A nanobody against a DUF4878 domain-containing protein from Chitinophaga

The site on this Chitinophaga DUF4878 domain-containing protein posed a problem of mixed chemistry. Its helices and loops set aliphatic and aromatic side chains beside hydroxyls and lysines, with beta strands nearby. A binder had to cover the greasy surface without leaving polar groups stranded away from water. All structures and shifts in binding described here were computed, and none was measured.

Target sequence: MKYLILFCFTLLVTNCDAQTSPVNVVKEYLSAIDSFDYVKAKKLLILNDNNLKSLQNIKKASDSMTPSKRAKYLSNKKVYHFKEEKVSAETAKIIATNNQGDFTVAIVFNLKKVGNKWLINDYTSDI

Starting nanobody: QVQLVESGGGLVQAGGSLRLSCAASGITFNYLSMAWYRQDPGKQRALVARIRSFIGIAYDDSVKGRFTISRDNAKNTVHLQMNSLKPEDTAVYYCNADLANSDEEYWGQGTQVTVSS

Predicted structure:
Amino acid sequence: MKYLILFCFTLLVTNCDAQTSPVNVVKEYLSAIDSFDYVKAKKLLILNDNNLKSLQNIKKASDSMTPSKRAKYLSNKKVYHFKEEKVSAETAKIIATNNQGDFTVAIVFNLKKVGNKWLINDYTSDI
Amino acid sequence: QVQLVESGGGLVQAGGSLRLSCAASGITFNYLSMAWYRQDPGKQRALVARIRSFIGIAYDDSVKGRFTISRDNAKNTVHLQMNSLKPEDTAVYYCNADLANSDEEYWGQGTQVTVSS
Repeated sequence: MKYLILFCFTLLVTNCDAQTSPVNVVKEYLSAIDSFDYVKAKKLLILNDNNLKSLQNIKKASDSMTPSKRAKYLSNKKVYHFKEEKVSAETAKIIATNNQGDFTVAIVFNLKKVGNKWLINDYTSDI
Repeated sequence: QVQLVESGGGLVQAGGSLRLSCAASGITFNYLSMAWYRQDPGKQRALVARIRSFIGIAYDDSVKGRFTISRDNAKNTVHLQMNSLKPEDTAVYYCNADLANSDEEYWGQGTQVTVSS
């Protein structure tokens, strides 16, 4: 038995999961936003005007937080549930839900495949 | 000082539409959320819709599909488009802001919405 086959599977799984799954792209985006990692968040977006403006506004708000609000935001670990509403070879619609006190927030992500990578084209909370 | 001013309330027949506006003065584009609350006579204020800088939009279940919250960052204004209005939507509606750079709560004075059958 050849070790090369086993190593290739391990390397492919770790590298491909981040780039070949629309659900994983959404998970990584929300994780990056929640941790103020806007360099990582930007890499997961299609760089259209709306996505860039939205990310700039999020960054501006996070940069201006009081220490109390920053600590509260970081300590509030968010748990998301994901549903693949529609997935094709070139497009995907992923619904992320999260409880915020008395309400459940639903975020609808629309993704496109660009080359061999899934990227977020837009997202909205109205369903 | 931060001020929130609601407008766009009034009297409308059932099935009609209203657009509420909340103009914020003394703040910048760095708010964490803005929201619309309603208050029924003798009750506590209840969330109707919230728009956040970080995580999407939330609606009360009774207004989903009928109401749309939106923001205009150029005018520092939040809107509530209220379609297919019902008599049970009658309430005083309040604008609320949660600012990144303040630990205080910010509220408008309210605008009356009355939906007649």

Numbering runs sequentially along each chain, not by an antibody scheme. In the starting design, the first lead, the binder's CDR2 placed F54 in a hydrophobic patch among the target's helices, CDR3 followed the target from A61 to K69, and framework residues L47 and D60 rested against target F103.

The first variant combined I57→L, N101→A and D103→G, and it came out far behind in the prediction. In the lead, CDR2 residue I57 lay against target S125, while in CDR3, N101 brushed the surface and D103 hydrogen-bonded to target T66. Glycine has no side chain to make that bond, a plausible cost, although the variant could not be placed reliably on the target.

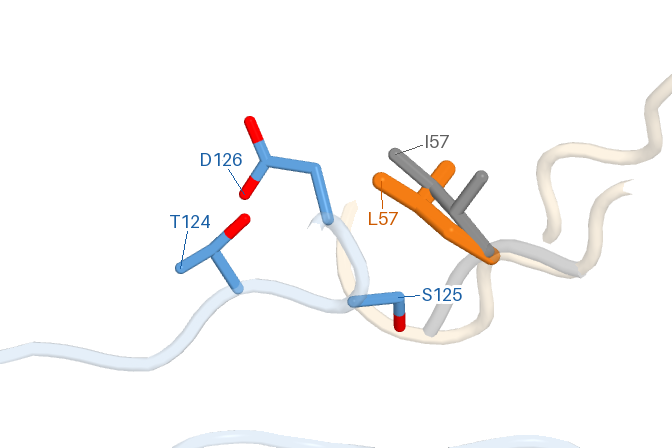
I57→L is laid onto the earlier pose near target T124, S125 and D126, with the old side chain gray, the new one orange and target residues blue. Here and below, any dashes link polar atoms that lie close in one sampled model; the text counts only contacts that most of the models share.

With I55→V and A100→L, the nanobody was expected to be a weaker binder. Its I55 had touched target I107, and its A100 had fitted against target A61, S64 and M65 while bonding backbone to backbone with T66. No dependable pose emerged, but leucine may have been too bulky for so close an approach.

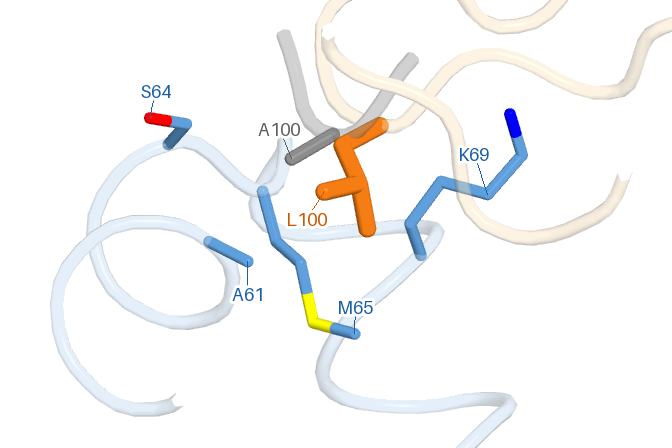
A100→L is shown with target A61, S64, M65 and K69.

A variant carrying N30→F, Y31→V and G56→Q underperformed in silico. In CDR1, N30 had leaned on target K60 and Y31 had grazed target A61, while G56 in CDR2 had skimmed target I107 and S125. The new arrangement was uncertain, and these modest contacts did not explain the loss.

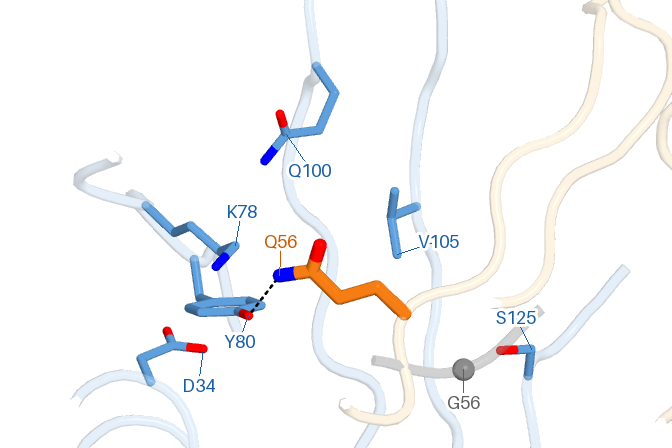
G56→Q is shown with target K78, Y80, V105 and S125.

Pairing Y31→E with L99→N made the design much less likely to bind, by the model. Binder Y31 had only just reached target A61, and binder L99 had bonded to target K69 through its backbone, which asparagine could also do. With no trustworthy pose to inspect, one could only suspect that the two large side chains had helped support their own loops.

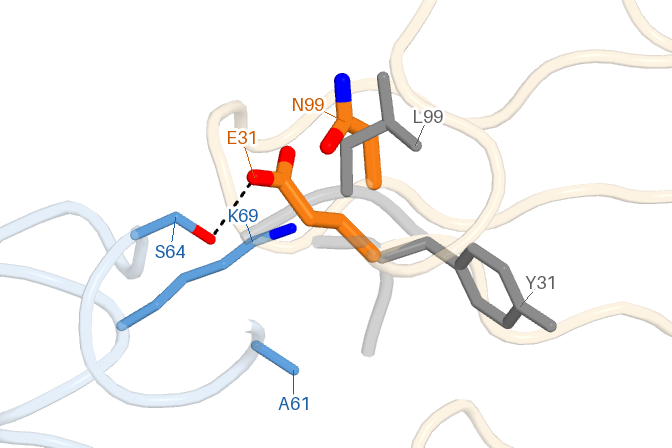
L99→N and Y31→E appear with target A61, S64 and K69.

Together, L32→F and D103→N were predicted to be strongly deleterious. CDR1 residue L32 had nestled against target M65, and binder D103 had bonded to target T66. The variant found no convincing placement. A rigid ring might have crowded the methionine, and asparagine, though still able to hydrogen-bond, gave up a negative charge near target K69.

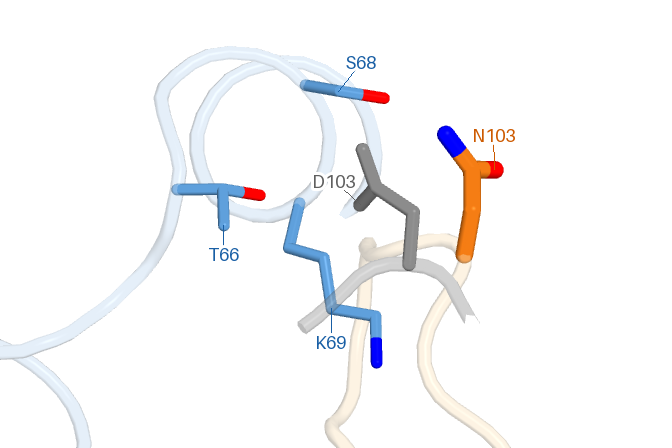
D103→N is laid onto the earlier pose beside target T66, S68 and K69.

The combination of F29→V, I55→L and G56→P came out behind in the prediction. Binder F29 had made no lasting contact, whereas I55 and, faintly, G56 had met target I107. The new contacts could not be established. Proline restricts the backbone where glycine frees it, so CDR2 may have changed shape.

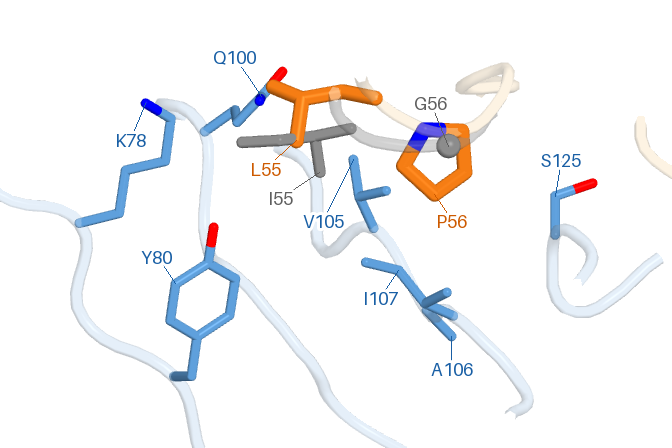
I55→L and G56→P are shown with target V105, A106, I107 and S125.

The variant with L32→Y and N101→F underperformed badly in silico. Aromatic rings replaced the leucine that met target M65 and the asparagine at the fringe of target S64 and T66. No clear binding geometry resulted, but this second ring at binder position 32 was again consistent with limited room there.

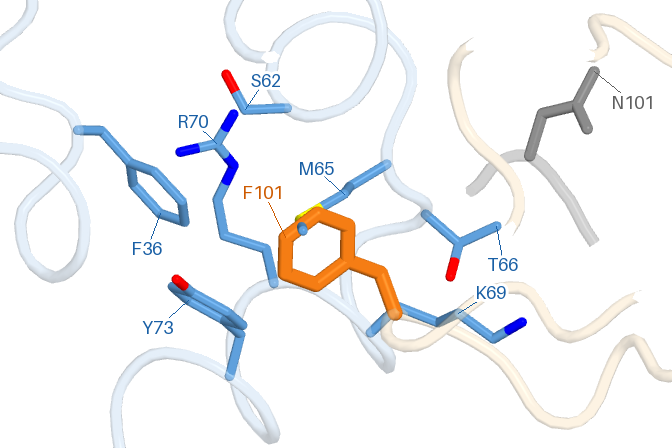
N101→F is laid onto the earlier pose with target M65, T66, K69 and Y73.

After F54→Y and D103→G, the design was expected to be a far weaker binder. Its F54 had been surrounded by target F36, I58, S62, M65 and Y73. Tyrosine added a hydroxyl to be accommodated in that largely nonpolar patch, and glycine removed the side chain that bonded to target T66. Either could have hurt, and the pose remained unresolved.

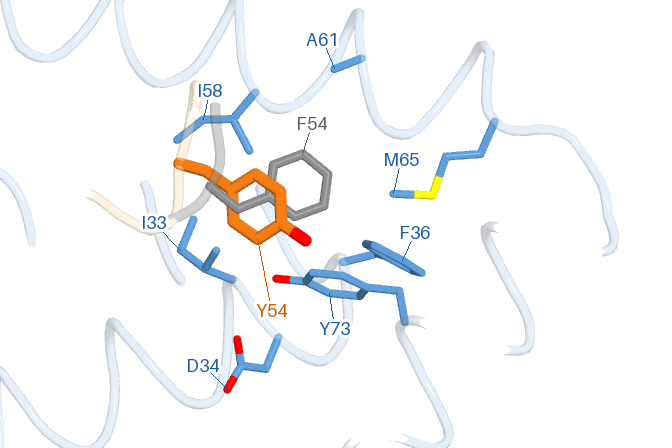
F54→Y is laid onto the earlier pose among target F36, I58, M65 and Y73.

Combining A100→L with N101→D was predicted to be highly deleterious. Binder A100 had sat snugly on target A61, S64 and M65, with binder N101 at the edge of the contact. The variant's placement was unreliable, but leucine may again have held CDR3 too far out to keep its backbone bond with target T66. The new charge could also have contributed.

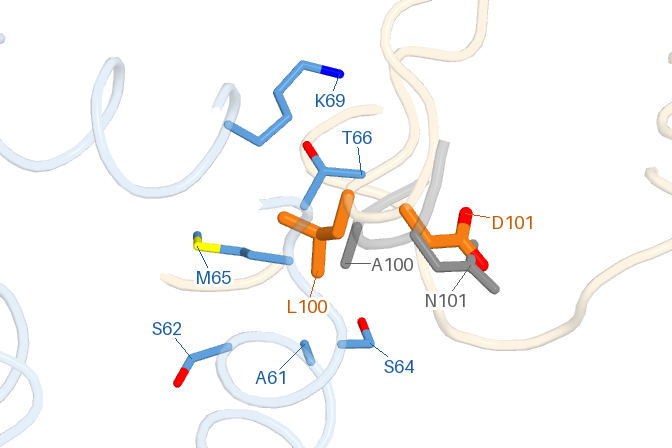
A100→L and N101→D are shown with target A61, S64, M65 and T66.

The pair F54→L and A58→G came out ahead in the prediction, and this variant became the current lead. Leucine kept only target I58 and Y73 from the ring's partners, and binder A100 let go of target A61. However, where binder A58 had grazed target V105, glycine lay lightly along F103, T104 and V105. Framework D61 also gained packing and a backbone hydrogen bond with target D102, despite their like charges. Losing a methyl group may have let the binder settle against the target strand, though neither change was tested alone.

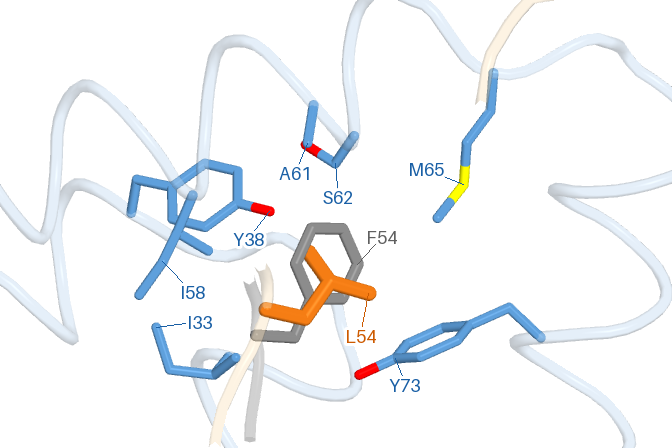
F54→L is shown among target I58, S62, M65 and Y73.

Adding I55→Q, G58→I and N101→H left the design far less likely to bind, by the model, than the current lead. In that lead, binder I55 rested on target L30, I107 and Y123, while G58 and N101 made only glancing contacts. No reliable pose was found. Glutamine was plausibly too polar for those hydrophobic partners, and isoleucine too large to lie close to the strand.

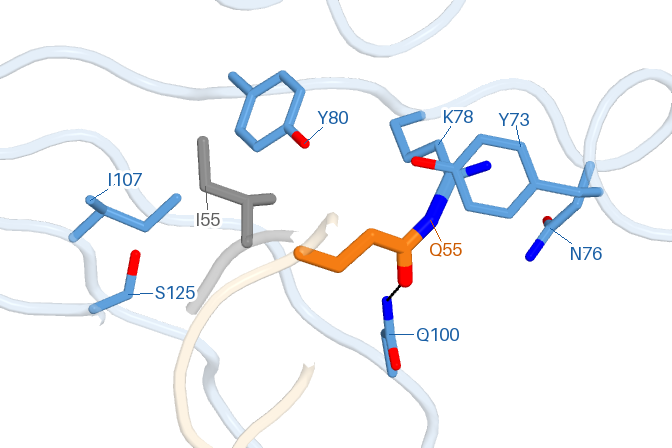
I55→Q appears with target Y73, K78, Y80 and I107.

A variant with S53→V, L54→I and E105→D outperformed the current lead in silico and replaced it. Binder S53 had only skimmed target I58 and A61, whereas valine pressed against A61 and I127. Isoleucine kept target I58 but gave up Y73, which binder L32 now reached. Binder position 105 made no sustained contact before or after. Trading a hydroxyl for nonpolar surface beside aliphatic residues was a reasonable explanation, though the changes were not separated.

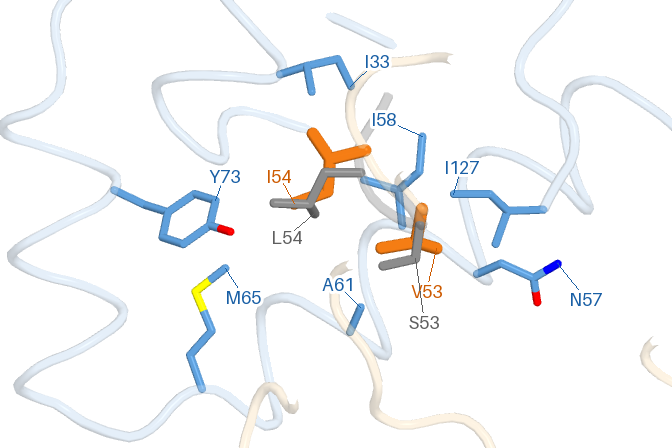
L54→I and S53→V are shown with target I58, A61, Y73 and I127.

With R52→N and N101→S, the nanobody was expected to be a much stronger binder, and both changes were carried forward. Its long R52 had merely brushed target V105 and I127, but the short asparagine hydrogen-bonded to target Y73. Binder V53 gained target N57 and I58, and binder I55 gained target V105, although binder I57 lost a backbone bond to target A106. Serine at 101 stayed as peripheral as asparagine had been. The contacts suggested a better-seated CDR2, without excluding a contribution from the serine.

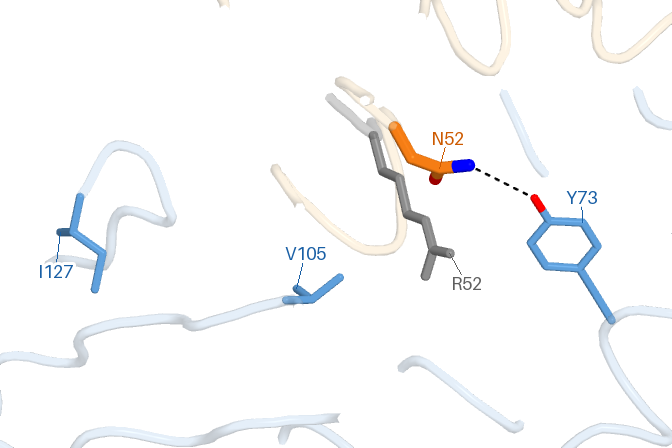
R52→N is shown with target Y73, V105 and I127.

The pairing of R50→Y and D103→S came out far behind in the prediction. Binder R50 had lightly touched target F103, and binder D103 had both packed against and bonded to target T66. Now the nanobody sat differently, with its tyrosine on target A61 and its serine against target D49, bonding through the backbone to N50. These new contacts apparently did not make up for leaving the earlier arrangement.

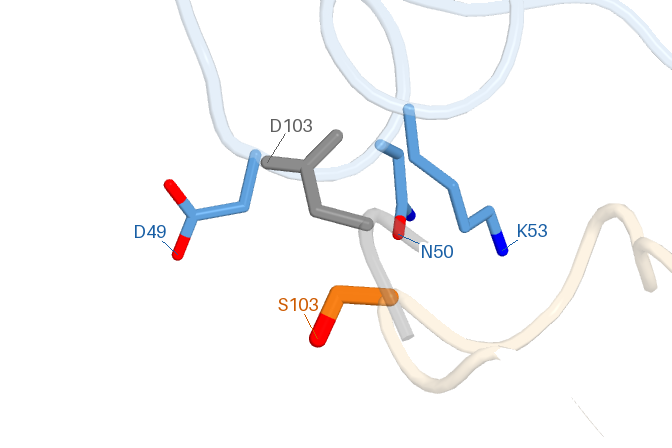
D103→S is shown near target D49, N50 and K53, with the old binder laid onto the new pose.

Introducing L32→G, I54→V and S101→G was predicted to be severely deleterious. In the current lead, binder L32 covered target M65 and Y73, binder I54 met target I58, A61, S62 and Y73, and binder S101 lay at the margin. The variant could not be positioned with confidence. Trimming these side chains probably removed hydrophobic packing, and two glycines may have loosened the loops.

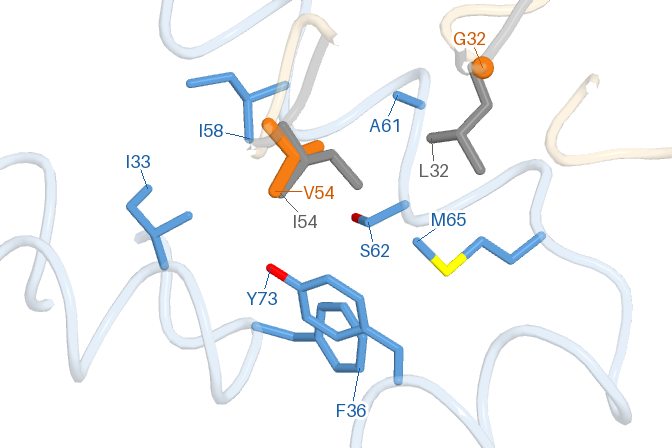
I54→V and L32→G appear with target I58, A61, M65 and Y73.

The variant bearing R50→M, I54→Y and D98→E underperformed in silico. Methionine settled on target F103, which arginine had only grazed. Tyrosine reached target I33, F36 and M65 as well as I58 and Y73, and hydrogen-bonded to Y38 and the backbone of I58 and S62. Glutamate kept the salt bridge to target K69, added one to K72 and bonded to Y73. Meanwhile, binder V53 lost target N57, and binder L99 lost its backbone bond to target K69. The richer contacts did not explain the result, though larger side chains may have disturbed their neighbors' fit.

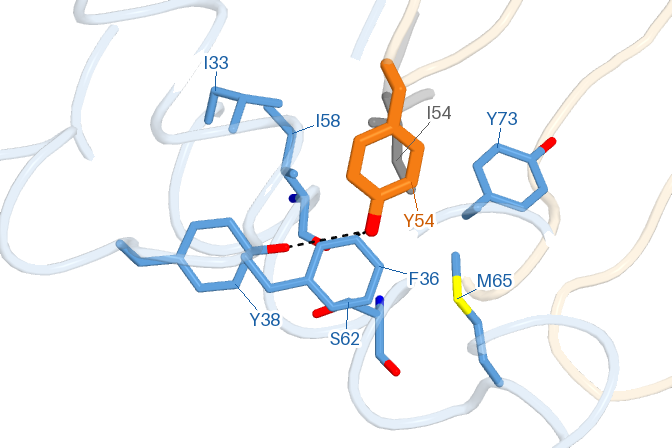
I54→Y is shown among target I33, F36, Y38, I58, S62 and Y73.

Taken together, D98→N, S101→G and S102→D were predicted to be roughly neutral, and the current lead stood. At binder position 98, a hydrogen bond replaced the salt bridge to target K69. Position 101 remained marginal, and position 102 kept its backbone bond to that lysine, while binder V53 lost target N57. The new aspartate may have offset the charge removed nearby.

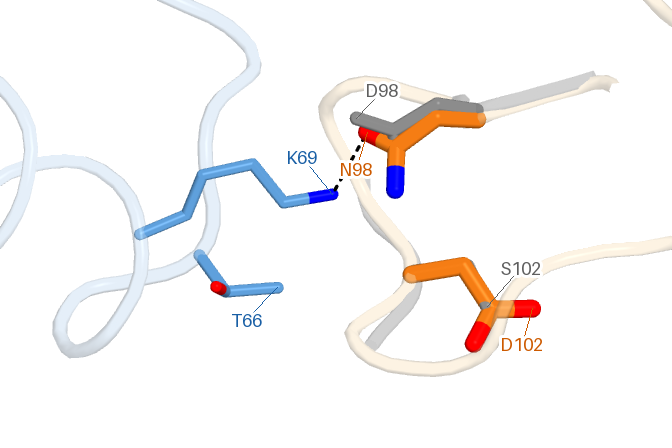
S102→D and D98→N are shown with target T66 and K69.

The best design overall was therefore the variant that introduced R52→N and N101→S. Relative to the start it also carried S53→V, F54→I (by way of leucine), A58→G and E105→D. It was expected to be a far stronger binder than the starting nanobody, and its interface was modelled with confidence.

Final nanobody: QVQLVESGGGLVQAGGSLRLSCAASGITFNYLSMAWYRQDPGKQRALVARINVIIGIGYDDSVKGRFTISRDNAKNTVHLQMNSLKPEDTAVYYCNADLASSDEDYWGQGTQVTVSS

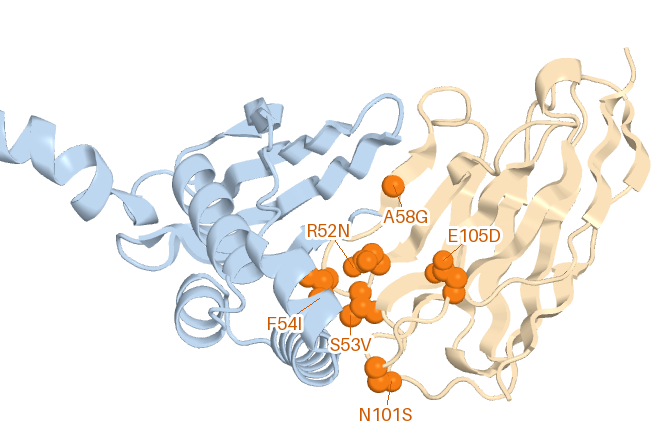
The final complex is shown with the target pale blue, the binder pale orange and the side chains that differ from the start as orange spheres.

For this target, the predictions favored medium-sized aliphatic side chains at binder positions 32, 53, 54 and 55, covering target I58, A61, M65, Y73 and V105, with a short polar N52 bonding to that tyrosine. They favored glycine at binder 58, beside backbone bonds from binder Y59 and D61 to target T104 and D102, with binder L47 on target F103 and binder I57 on target S125. In CDR3 they favored a small A100, D103 bonded to target T66, and a polar partner at 98 for target K69, which the backbone at 99 and 102 also held.

The predictions disfavored variants with a ring or glycine at binder 32, tyrosine at 54, glutamine at 55, bulk at 58 or 100, or a replacement for R50, G56 or D103. Because changes always came in groups, each caution remained an inference. Overall, the model preferred compact hydrophobic packing and a close backbone approach to larger side chains that simply touched more of the target.